The target is glutathione S-transferase from Myxobolidae.

Target sequence: MTTQYTLHYFDMRARGEIIRLIFNFAGVPYTDNKVPFECWDDFKSNHELPFNQLPVLEFEGRTLAQSLNGNDNVEKAYLDQIVGGVEDLYIRLLPIIYLERDEKSKKEKLDKFFIEVYPSWLMAFQKLLGKYENGQKFLLGSKFSWADLALFEIIDLCLDIRSTSLLGFPALEGYHHRVSMRPELAKYLETRKPKEV

Starting binder: MPEDDDLDLEELRRLFAEELTPGERKLYKLSRGLARIYRQLAEAIFKQARRRGSKGPPPERPPYRARNAEIIQRILEQFFEQSRRYFDALR

The predicted pose of the binder on its target:
Amino acid sequence: MTTQYTLHYFDMRARGEIIRLIFNFAGVPYTDNKVPFECWDDFKSNHELPFNQLPVLEFEGRTLAQSLNGNDNVEKAYLDQIVGGVEDLYIRLLPIIYLERDEKSKKEKLDKFFIEVYPSWLMAFQKLLGKYENGQKFLLGSKFSWADLALFEIIDLCLDIRSTSLLGFPALEGYHHRVSMRPELAKYLETRKPKEV
Amino acid sequence: MPEDDDLDLEELRRLFAEELTPGERKLYKLSRGLARIYRQLAEAIFKQARRRGSKGPPPERPPYRARNAEIIQRILEQFFEQSRRYFDALR
Repeated sequence: MTTQYTLHYFDMRARGEIIRLIFNFAGVPYTDNKVPFECWDDFKSNHELPFNQLPVLEFEGRTLAQSLNGNDNVEKAYLDQIVGGVEDLYIRLLPIIYLERDEKSKKEKLDKFFIEVYPSWLMAFQKLLGKYENGQKFLLGSKFSWADLALFEIIDLCLDIRSTSLLGFPALEGYHHRVSMRPELAKYLETRKPKEV
Repeated sequence: MPEDDDLDLEELRRLFAEELTPGERKLYKLSRGLARIYRQLAEAIFKQARRRGSKGPPPERPPYRARNAEIIQRILEQFFEQSRRYFDALR
């Protein structure tokens, strides 16, 4: 069956995996076109849009921007803060796992990341998780959001790379489990390959 | 420097940004663009999913679902190009 959407990305989790989680969680069919790395440059000229010229989406006679205005800006800022933290971690982590070719150097850089960087970020995320409903459900408490998928993905990726990476963070361990048990994700997570380093 | 285990996320991110090399600063700017694209895609896709069971009188204007689908695909292609730029900058 032809799908309405196509995701073009490397055969990587990285930032593309957050989009895959979004589609799977929403139950929206899409084509996952995994582009070989050697073909990546061929897509540049065919897919370029200036960032500042993105079209305005409309829902129920309102633009997406209008739908977001005047609603809970505190919640939006909170989620934006969390996802920004996830993005900062990717700046440190992705070069190690996808671009470092020397296995000894990769191991040393991963050890340094998991000892010297990641635990401080986990402590900060755990504090923020406690903001809504005492951290017993999701980032916005009973409301599940796309930021839960982003935070879940970095934590899940890191567990695949280093199975002890949540040691000492029981609230985040419980959180990771709760997101992983969402029925909307179950089939996808069951079939998804773990990240091998 | 203060110990990282006492910092909130906002301060931790600020200190992280202060330590960036010029090459890492280029990556940082690209990653902020990607985070914005995620938010747009997620909200659009989730809103589309909630509307799949929607019933009611036919709209008097073209269904914005079809127009929104084209826009979502264009944003996916923007995400793709920004991701390519990010990995080019890493190399």

All structures and changes in binding described here are computed predictions, not measurements.

The first mutant changes D to K at position 6, a binder loop residue that only grazes target K127. If this mutation is applied, binding is predicted to go down. The lysine also just brushes K127, and elsewhere binder R85 loses its salt bridge to target E48. Placing a positive charge near another may be unfavorable, though the contact is marginal. The starting design remains the running best.

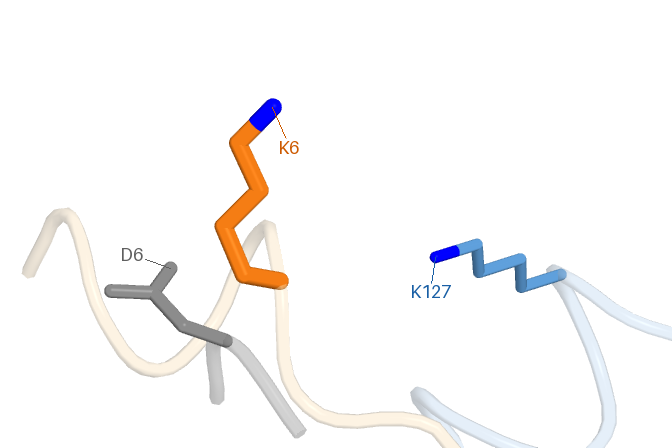
D to K at binder position 6 near target K127, with the old side chain in gray, the new one in orange and the target in blue. The close-ups each come from a single predicted structure, whose polar contacts are dashed; the discussion ignores those that don't recur across predictions.

The next mutant combines I to F at position 71 with L to Y at position 90. In helix 4, I71 packs against target P55 and L57, and L90 against P95 and L99. With these mutations, the binder likely ranks below the running best. Y90 keeps the leucine's partners, but F71 loses L57. The larger rings may fit these surfaces poorly, though neither can be blamed separately. Both are dropped.

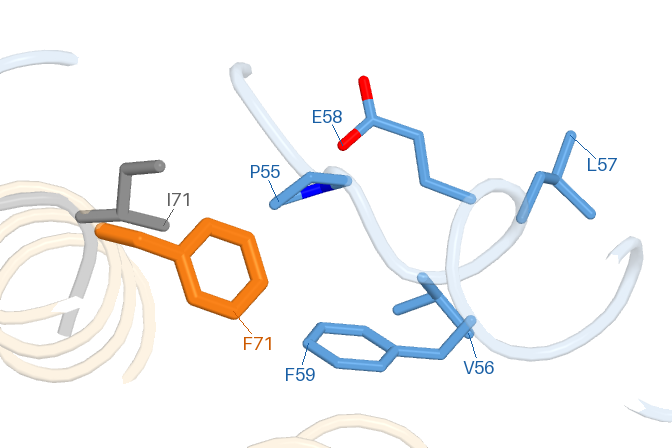
I to F at position 71, with target P55, V56, L57, E58 and F59.

Also in helix 4, Q to A at position 73 is paired with E to Q at position 81. Q73 rests on target Y5 and hydrogen-bonds to the T6 backbone, while E81 lies against the like-charged target E48. This variant is predicted to be a far weaker binder than the running best. The pose shifts, A73 hardly reaches Y5, and Q81 moves onto target F51. Losing a hydrogen bond to the target's strand could outweigh any relief of repulsion, but the effects are not separated. Neither mutation is kept.

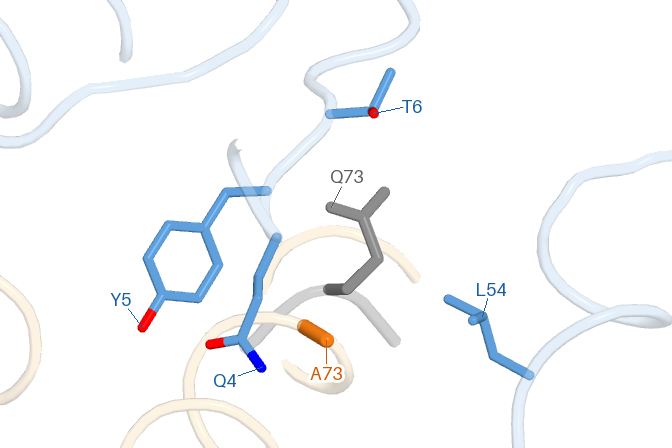
Q to A at position 73, with target Q4, Y5, T6 and L54.

R to Q at position 52 replaces a helix 3 arginine that hydrogen-bonds to the backbone of target G27. The binder with this mutation is a weaker predicted hit than the running best. Glutamine only skims target G27, V28 and P29, probably because it is too short to make the same bond. R52 stays.

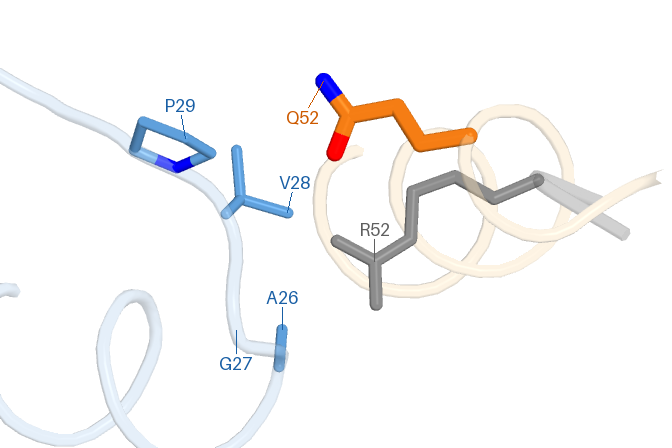
R to Q at position 52, with target A26, G27, V28 and P29.

Next come Y to R at position 64 and S to E at position 83, both in helix 4. Y64 packs against target E60, and S83 against target Y9. For this variant, the interface is predicted to bind better. R64 has no stable partner, whereas E83 hydrogen-bonds to Y9, packs against Y9 and target R15, and forms a salt bridge with R15. A carboxylate that reaches both a tyrosine hydroxyl and an arginine is the likelier source of the gain, although it is not tested alone. Both mutations enter the running best.

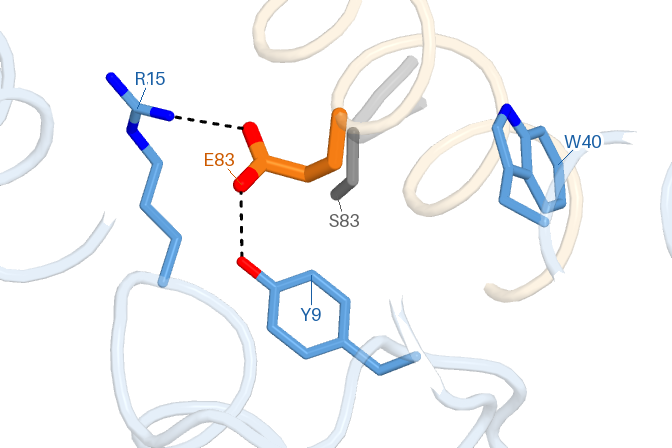
S to E at position 83, with target Y9, R15 and W40.

I to V at position 45 trims a helix 3 side chain that sits against target I22, F23 and V28. If this mutation is applied, binding is expected to go up. Valine retains these partners, and binder L41 and I72 now pack on F23 too, although some packing by binder F46 and Q48 is lost. The smaller side chain may let the helices settle more closely on this hydrophobic patch. V45 is carried forward.

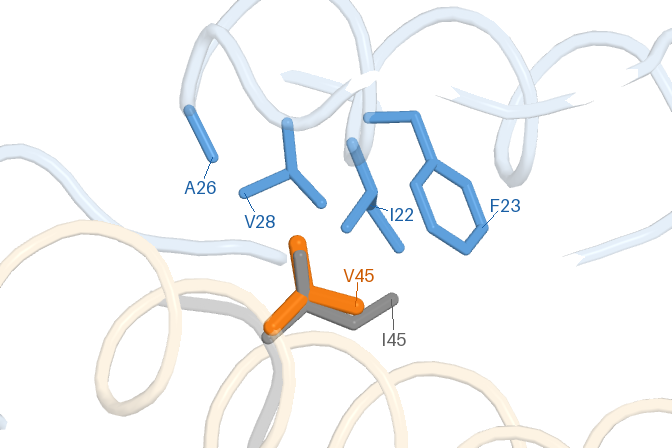
I to V at position 45, with target I22, F23, A26 and V28.

Q to H at position 48 alters a helix 3 residue that hydrogen-bonds to target Y5. With histidine, the binder likely ranks alongside the running best. The ring preserves the bond and adds packing on Y5 and target V28, which suggests that either polar side chain serves. Q48 is retained.

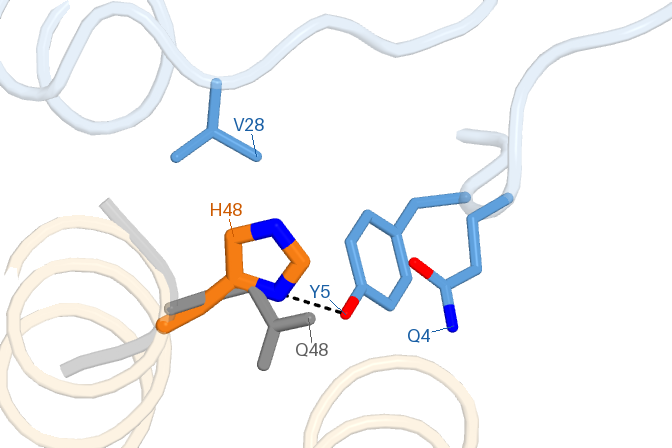
Q to H at position 48, with target Q4, Y5 and V28.

E to D at position 43 shortens a helix 3 residue that scarcely meets target L64. This variant is computed to be as effective a binder as the running best. Aspartate makes no lasting contact, and there was probably little to lose. The mutation is not kept.

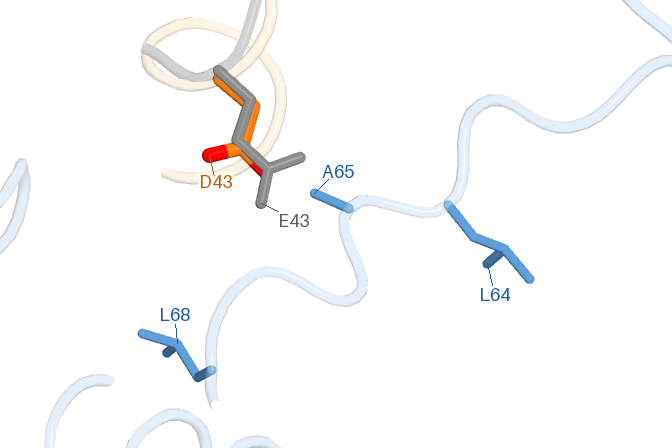
E to D at position 43, with target L64, A65 and L68.

F to W at position 87 enlarges a helix 4 ring that packs on target F10, M12 and F37. The binder with tryptophan is a predicted hit comparable to the running best. W87 keeps those partners, reaches target L94, Y98 and L99, and hydrogen-bonds to Y9. The site seems to have room for the larger ring, but the contacts do not explain why nothing is gained. F87 stays.

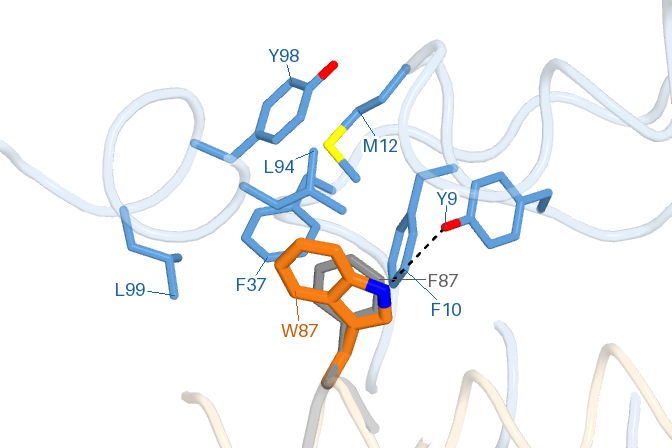
F to W at position 87, with target Y9, F10, M12, F37, L94, Y98 and L99.

Another mutant joins R to K at position 52 with E to A at position 77. In the running best, R52 now only brushes target G27, V28 and P29, while E77 in helix 4 packs on target F51. For this variant, the modelled interface binds no differently. K52 grazes G27, and A77 loses F51 and barely reaches target L54. With its backbone bond already absent, position 52 may have little left to lose. Neither mutation is adopted.

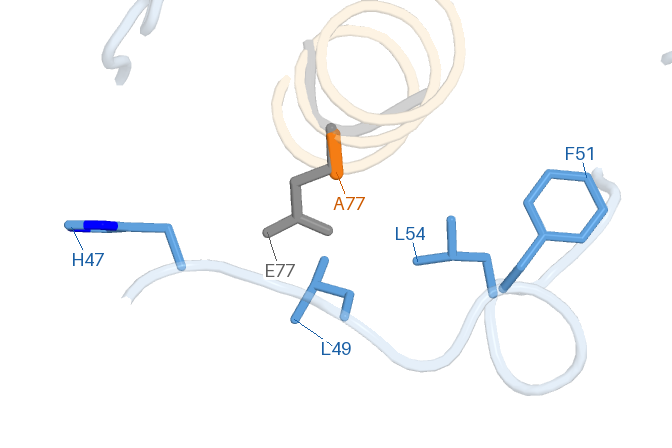
E to A at position 77, with target H47, L49, F51 and L54.

R to E at position 67 reverses the charge of a helix 4 residue with no stable target partner in the running best. If it is applied, predicted binding stays flat. Glutamate finds no partner either, so charge here probably matters little. R67 remains.

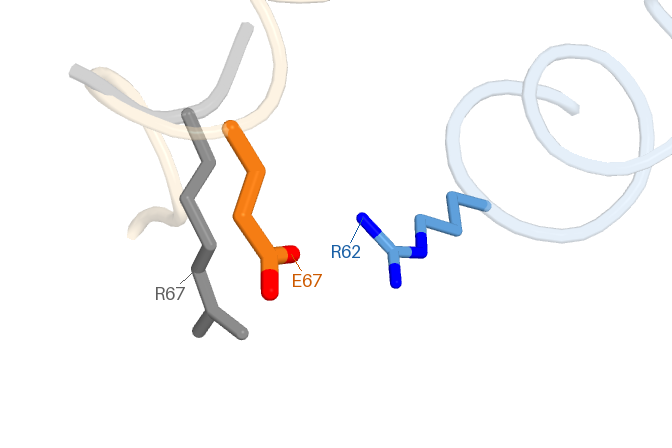
R to E at position 67, with target R62.

K to A at position 47 cuts back a helix 3 side chain that has no consistent contact with the target. With alanine, the binder likely ranks level with the running best. A47 also stays clear of the target, suggesting that the lysine is dispensable. The running best is unchanged.

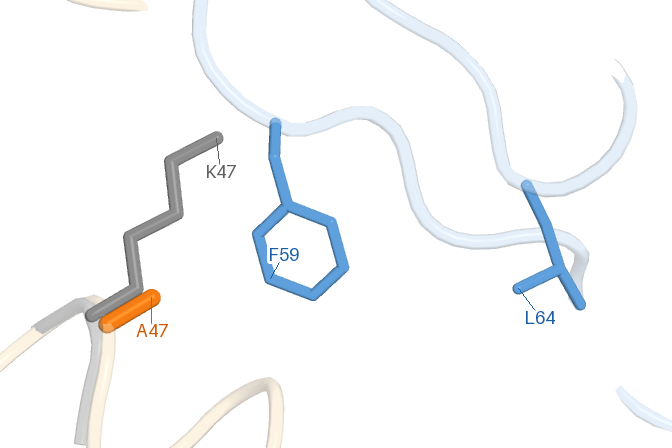
K to A at position 47, with target F59 and L64.

E to D at position 43 returns, together with Q to N at position 73. E43 grazes target L64, and Q73 hydrogen-bonds to the target T6 backbone. This variant is predicted to bind as well as the running best. D43 again has no steady partner, while N73 bonds to the backbone of target Q4 and packs on Y5. Unlike the earlier alanine, asparagine can still hold the target's backbone, which may be why it is tolerated. Neither is kept.

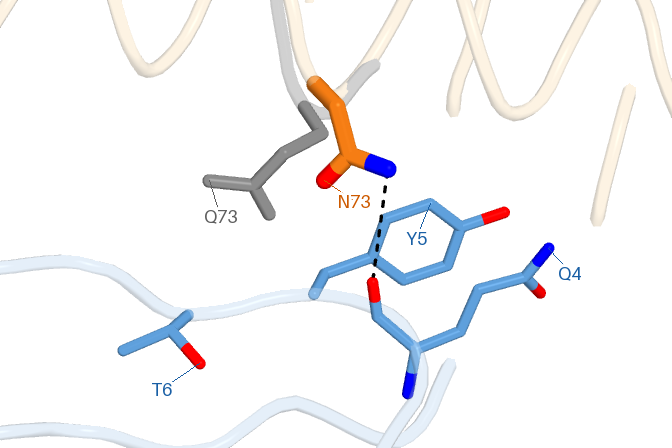
Q to N at position 73, with target Q4, Y5 and T6.

Q to L at position 78 is combined with F to W at position 87. Q78, in helix 4, hardly touches target F59, and F87 lies against target F10, M12 and F37. The binder with both is a comparable predicted hit to the running best. L78 only skims target P55 and L57, probably burying too little surface to help. W87 again reaches L94, Y98 and L99, this time without the Y9 bond. Both are set aside.

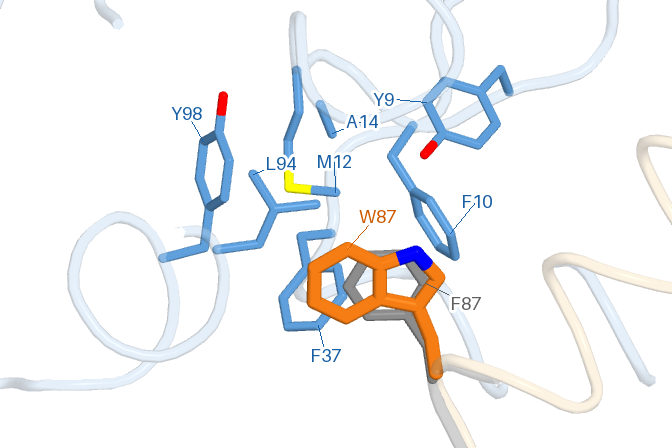
F to W at position 87, with target Y9, F10, M12, A14, F37, L94 and Y98.

F to Q at position 46 is also paired with F to W at position 87. F46, in helix 3, packs on target F25 and A26, and F87 on target F10, M12 and F37. For this variant, the interface is expected to bind about the same. Q46 keeps A26 but loses F25, while W87 makes its wider contacts and the Y9 bond. Since tryptophan alone changes little, the ring at 46 appears nonessential. Neither mutation is carried forward.

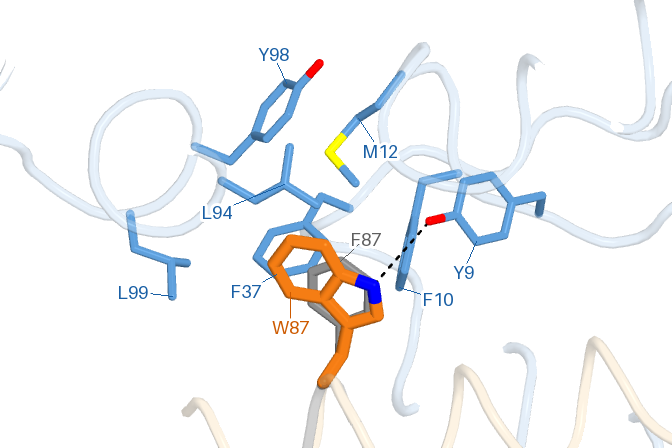
F to W at position 87, with target Y9, F10, M12, F37, L94, Y98 and L99.

The overall best design carries Y to R at position 64, S to E at position 83 and I to V at position 45. It is predicted to bind better than the starting design, with a confidently modelled interface.

Final binder: MPEDDDLDLEELRRLFAEELTPGERKLYKLSRGLARIYRQLAEAVFKQARRRGSKGPPPERPPRRARNAEIIQRILEQFFEQERRYFDALR

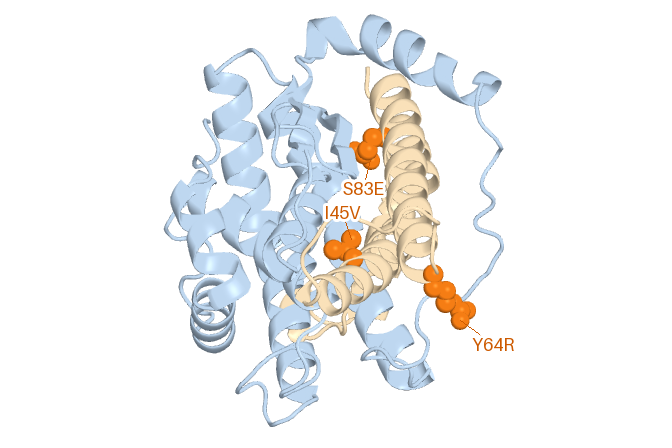
The final complex, with the target in pale blue, the binder in pale orange and the mutated side chains as orange spheres.

The predictions favor a binder that covers this target's hydrophobic patches and meets nearby polar groups with matching partners. They prefer valine to isoleucine at binder position 45, against target I22, F23 and V28. They favor glutamate at 83, facing target Y9 and R15, with the caveat that it arrives together with R64. Position 87 accepts either F or W, while hydrogen-bonding side chains suit 48 (Q or H) and 73 (Q or N).

Much of the remaining modelled interface is never mutated. Binder L9, L12 and F16 pack around target W121, Y38 and A42 against W146, and F79 and F80 against the strand from L7 to Y9. Binder R13 and R39 form salt bridges with target D88 and D80.

Binder positions 43, 47 and 67 appear tolerant, and extra contacts alone do not ensure a predicted gain. The predictions argue against lysine at 6, glutamine at 52 where arginine reaches the target backbone, F71 together with Y90, and above all A73 together with Q81.